Q: How can a binder grip a surface where small nonpolar side chains lie among charged ones? That is the problem at this site on a Corynebacterium haloacid dehalogenase superfamily protein of subfamily IA.

The target is: MTALLFDLFGVLLTERTDAGRRRVERAIGADESMWPIYEELRPAYNVGDVSDERFWRQVQFRAGLDPIDIPEAVAADWESTSAEDPAMVALVRELIDARVRLGLLTNIPAGLAKQVRAKHGWIDSFDAVTMSCDIGVAKPDPRAFAVAAAALHAGPKELIYVDADPVNVAAANEAGWKAVLFTGPESVRKVLP

The starting binder, a nanobody, is: EVQLVESGGGLVQAGGSLRLSCAASGFTGDPLFPTWYRQAPGKEREWVAAIVLDDITFYADSVKGRFTISRDNSKNTVYLQMNSLKPEDTAVYYCNVRALGPRGSLEPYWGQGTQVTVSS

A: It has to cover the nonpolar patch without stranding charges away from water. Every structure and outcome here comes from computation, with nothing measured. Numbering runs sequentially along each chain, without an antibody scheme.

Q: Binder L53, in CDR2, rests against target A150. What does L53G do to binding?

A: It greatly strengthens predicted binding and becomes the baseline. Glycine makes no steady contact, but binder F33 gains contact with target V137, and binder R103 nestles against target D124. Removing bulk probably lets neighbours settle closer.

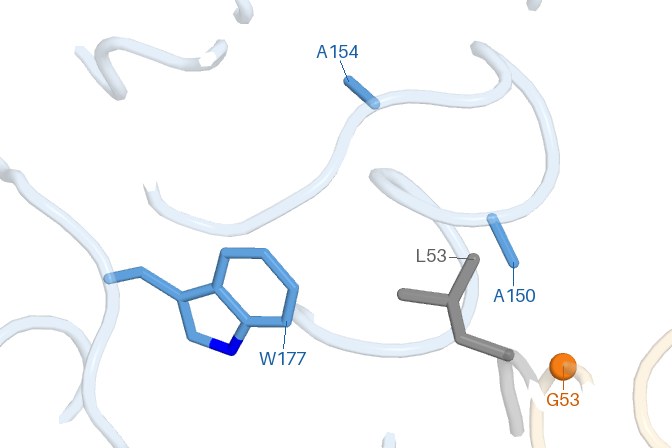
L53G near target A150, A154 and W177, with the old side chain gray, the new orange and target residues blue. Dashes in these pictures mark polar contacts in a single prediction; a bond that most other predictions lack is treated as absent in the text.

Q: Binder S105, in CDR3, grazes target R117 and V129. Is binding preserved with S105G?

A: No, it is predicted to fall sharply. G105 still brushes R117, but binder R103 loses its backbone hydrogen bond to R117 and its packing against target D124. In this sequence context, glycine may loosen the loop.

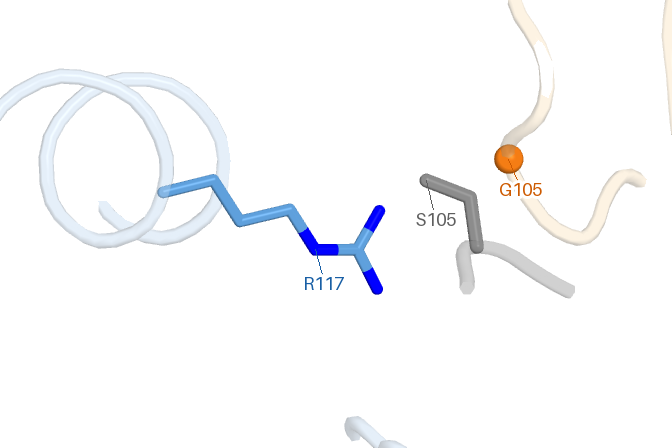
S105G beside target R117, with the old binder laid onto the new pose.

Q: Binder I56 in CDR2 skims target W177, while L106 in CDR3 lies against target T130, I135 and A151. Does a mutant combining I56D, S105G and L106F hold on more tightly?

A: Seemingly not; its modelled grip loosens greatly. The pose shifts, D56 and F106 only graze target A146 and D134 respectively, and G105 has no steady partner. Binder L32 leaves target A151. Lost nonpolar contact is a plausible cause, though this mutant cannot apportion blame.

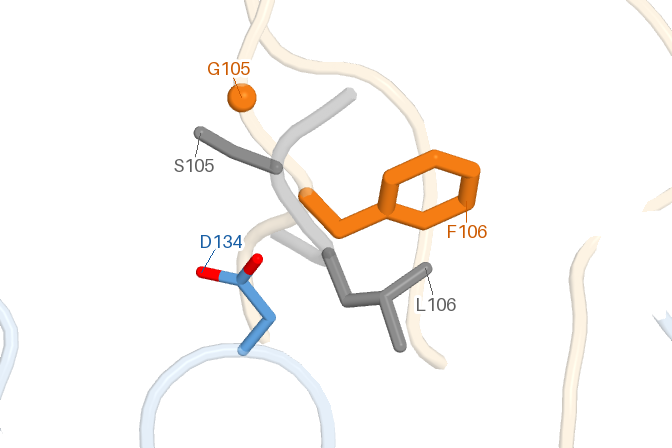
L106F and S105G with target D134, the old binder laid onto the new pose.

Q: Binder F33 in CDR1 contacts target I135, V137, R143 and V147, and V52 in CDR2 meets target A146 and V147. How do F33Y and V52L, with S105D at that lightly engaged serine, affect the thermodynamic favourability of binding?

A: Computed favourability drops steeply, and the binder cannot be placed reliably. An added hydroxyl, extra bulk or a new charge could each be responsible.

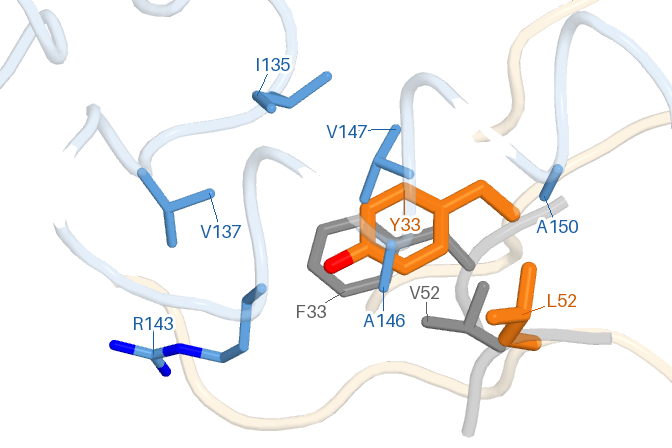
F33Y and V52L among target I135, V137, R143, A146, V147 and A150.

Q: Is L106F alone, replacing the leucine against target T130, I135 and A151, expected to keep, gain or lose binding?

A: It is expected to lose a great deal. The pose shifts, F106 lies against target D134, and binder L32 and R103 lose their respective holds on target A151 and R117. The ring probably fits poorly where leucine sits, which could suffice to explain the earlier mutant containing it.

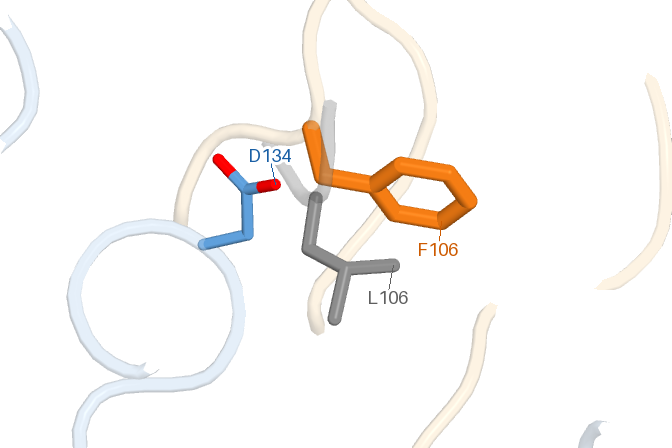
L106F beside target D134, with the old binder laid onto the new pose.

Q: Binder L32 in CDR1 contacts target A151, S105 grazes target R117 and V129, and P108 in CDR3 brushes target D134. What do L32I, S105G and P108G together do?

A: They strengthen predicted binding, and all three join L53G in the baseline. I32 and G105 keep their predecessors' partners, G108 has no steady one, and binder R103 loses packing against target D124. These contacts don't explain the gain. Since S105G alone is harmful, its effect apparently depends on its companions or is outweighed by them.

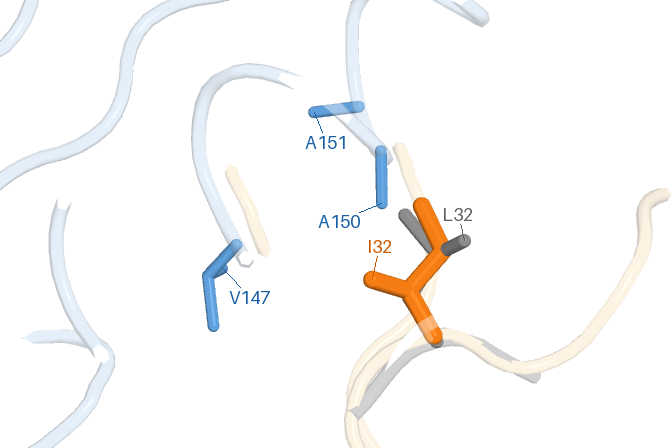
L32I near target V147, A150 and A151.

Q: Binder F58 in CDR2 covers target P142, R143 and A146. In CDR3, R98 hydrogen-bonds to the backbone of target D134 and I135, and G104 pairs backbones with target V129. Is binding preserved with F58S, R98Y and G104R?

A: No, the prediction is much weaker, with a different pose. S58 has no steady contact, Y98 moves to target L192 and P193, and R104 to target M1 and T2. Changing several anchors at once probably costs the original fit.

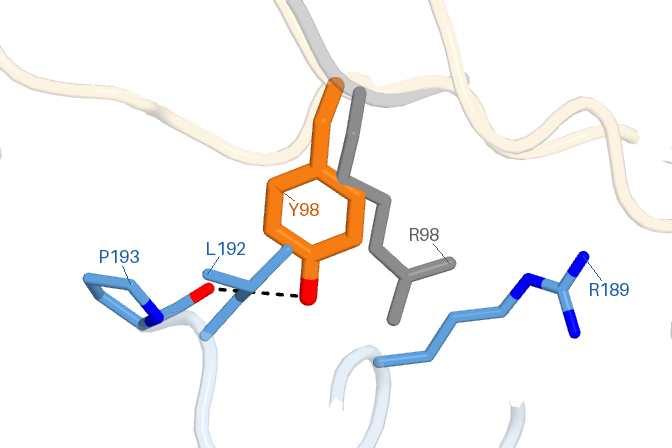
R98Y near target R189, L192 and P193, with the old binder laid onto the new pose.

Q: Binder I32 sits against target A151. Does the I32T mutant hold on more tightly?

A: Seemingly not; its predicted grip is far looser, and no dependable pose emerges. Threonine keeps the branching but is smaller and polar, suggesting that this spot needs a nonpolar side chain.

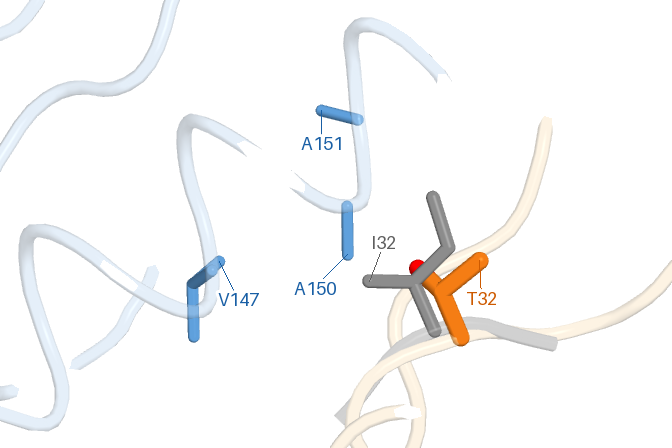
I32T laid onto the earlier pose, near target V147, A150 and A151.

Q: Binder L106 now contacts target T130 and I135. How does L106G affect the favourability of binding?

A: It goes down in the prediction. The pose shifts and G106 merely grazes target D134, while binder L100 trades target A128 for I135. Such rearrangement may partly compensate, but leucine seems to fill this space better than either glycine or phenylalanine.

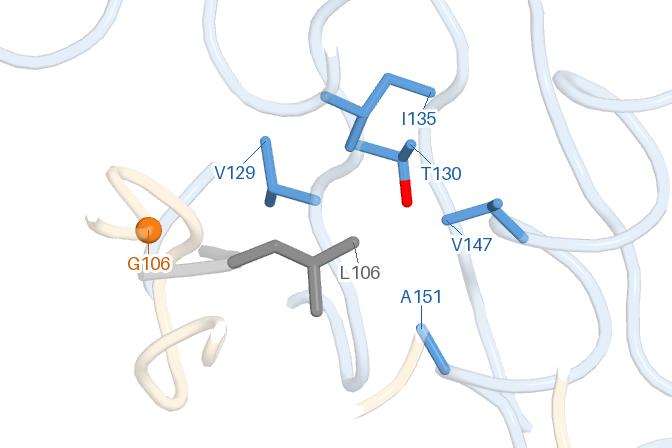
L106G with target V129, T130, I135, V147 and A151.

Q: Should F58L, replacing the ring over target P142, R143 and A146, keep, gain or lose binding?

A: A large loss is predicted, with no trustworthy placement of the binder. Leucine is also nonpolar, so the ring's broad, flat face is probably what suits this helix.

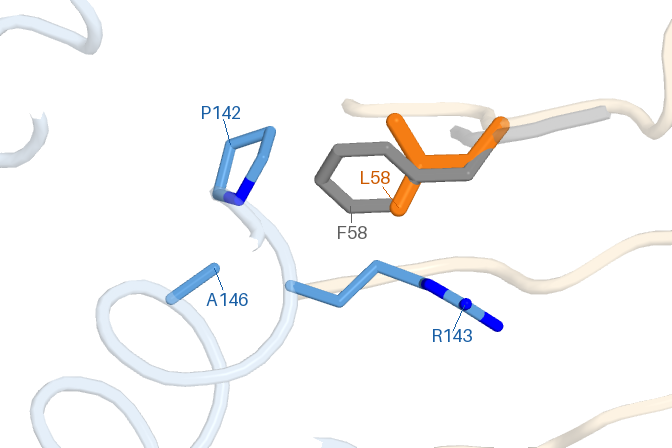
F58L laid onto the earlier pose, beside target P142, R143 and A146.

Q: Binder R103 in CDR3 forms a salt bridge with target D124 and a backbone hydrogen bond to target R117, despite their like charges. What does R103Y do?

A: It weakens predicted binding. Y103 finds no steady partner, the pose shifts, and binder G104 loses its bond to target V129 as I32 leaves target A151. The bulky ring may displace the loop.

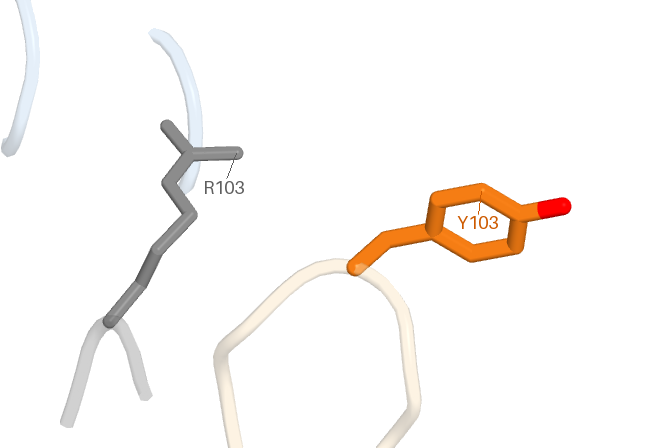
R103Y, with the old binder laid onto the new pose and no target residue close enough to draw.

Q: Binder G53 only just reaches target A150. Is binding preserved with G53S?

A: No, computed binding is greatly reduced. Serine makes no lasting contact, and in the shifted pose binder I32 loses target A151 and F33 loses target I135. With leucine also inferior, glycine's tiny size or backbone freedom seems important.

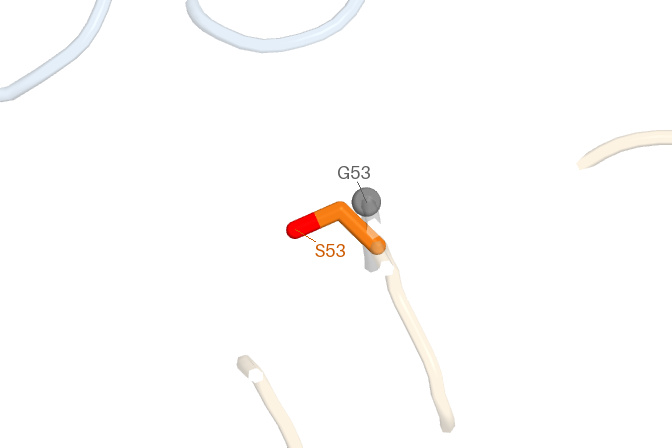
G53S, with no target residue close enough to draw.

Q: Binder P34, in CDR1, has no steady target contact. Does the P34M mutant hold on more tightly?

A: Seemingly yes; predicted binding improves, and P34M enters the baseline. M34 has no steady contact either. Binder I32 gains target A150 and R103 leans on target R117, while binder F33, L100 and L106 lose target R143, A128 and T130 respectively. The benefit looks indirect, perhaps from releasing proline's backbone constraint.

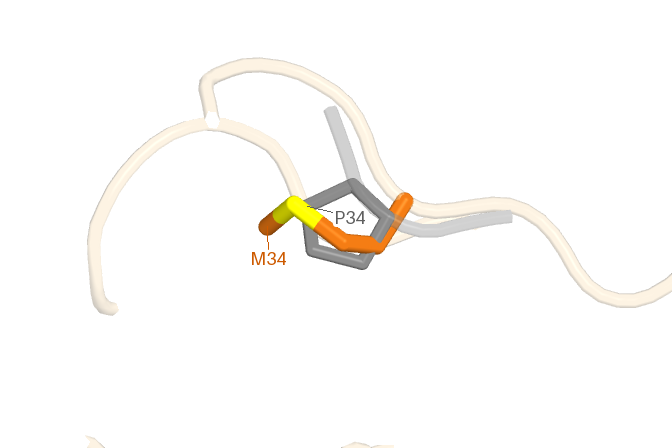
P34M, with no target residue near enough to be shown.

Q: Binder R103 lies against target R117 and pairs with target D124. How does R103H affect the favourability of binding?

A: It is essentially unaffected in the prediction, so the baseline keeps arginine. H103 loses the salt bridge but retains the backbone hydrogen bond to R117. That bond may matter more, or relief from charge repulsion may offset the loss.

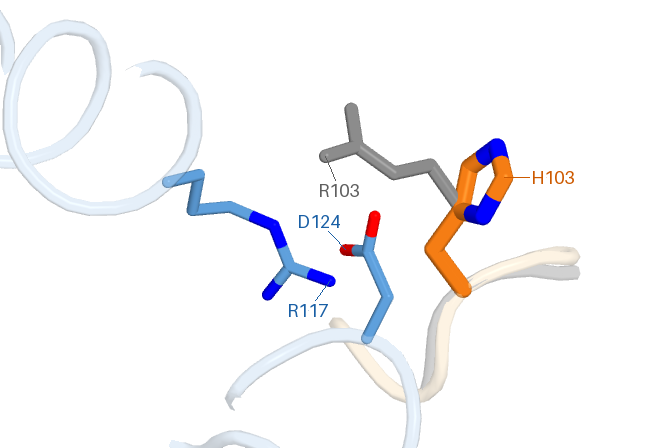
R103H beside target R117 and D124.

Q: Alongside those R103 contacts, binder G104 bonds to target V129 and L106 rests on target I135. Is a mutant with R103N, G104A and L106R expected to keep, gain or lose binding?

A: It is expected to lose heavily. Only glancing contacts remain at these positions: N103 with target R117 and V129, A104 with target D134, and R106 with target C133 and D134. Charge at a nonpolar spot and disturbed backbone pairing are both plausible causes, but they cannot be separated.

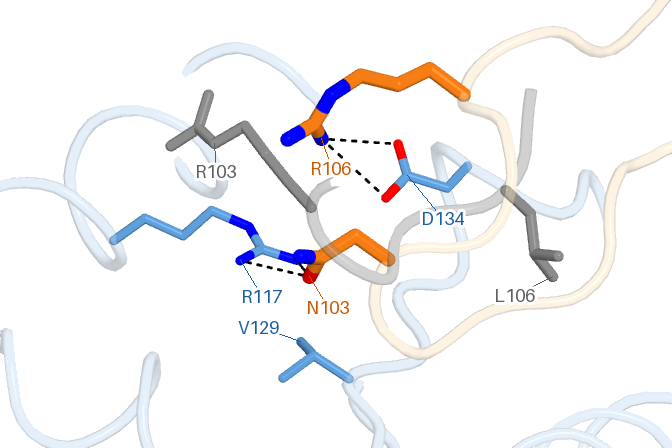
L106R and R103N near target R117, V129 and D134, with the old binder laid onto the new pose.

Q: Which design comes out best overall?

A: The one carrying L32I, P34M, L53G, S105G and P108G, which has a confidently modelled interface and is predicted to bind far better than the start.

Its sequence is: EVQLVESGGGLVQAGGSLRLSCAASGFTGDPIFMTWYRQAPGKEREWVAAIVGDDITFYADSVKGRFTISRDNSKNTVYLQMNSLKPEDTAVYYCNVRALGPRGGLEGYWGQGTQVTVSS

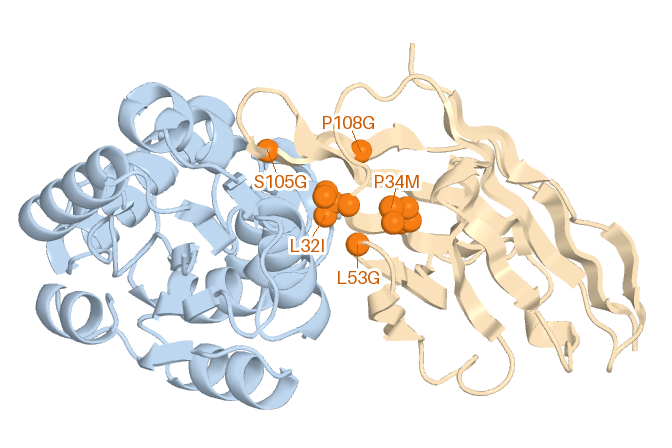
The final complex, with the target pale blue, the binder pale orange and side chains that differ from the start as orange spheres.

Q: What does this target want from a binder?

A: The predictions favor closely fitted nonpolar side chains: isoleucine or leucine at binder position 32 against target A151, phenylalanine at 58 over target P142, R143 and A146, and leucine at 106 on target I135. Binder F33 and V52 extend that cover, and R98 and G104 bond to the target backbone, though none of these four is tested alone.

They also favor glycine at binder position 53, methionine over proline at 34, and arginine or histidine at 103, preserving the backbone bond to target R117. They disfavor threonine at 32, even serine at 53, losing the ring at 58, tyrosine at 103, and either a ring or a gap at 106.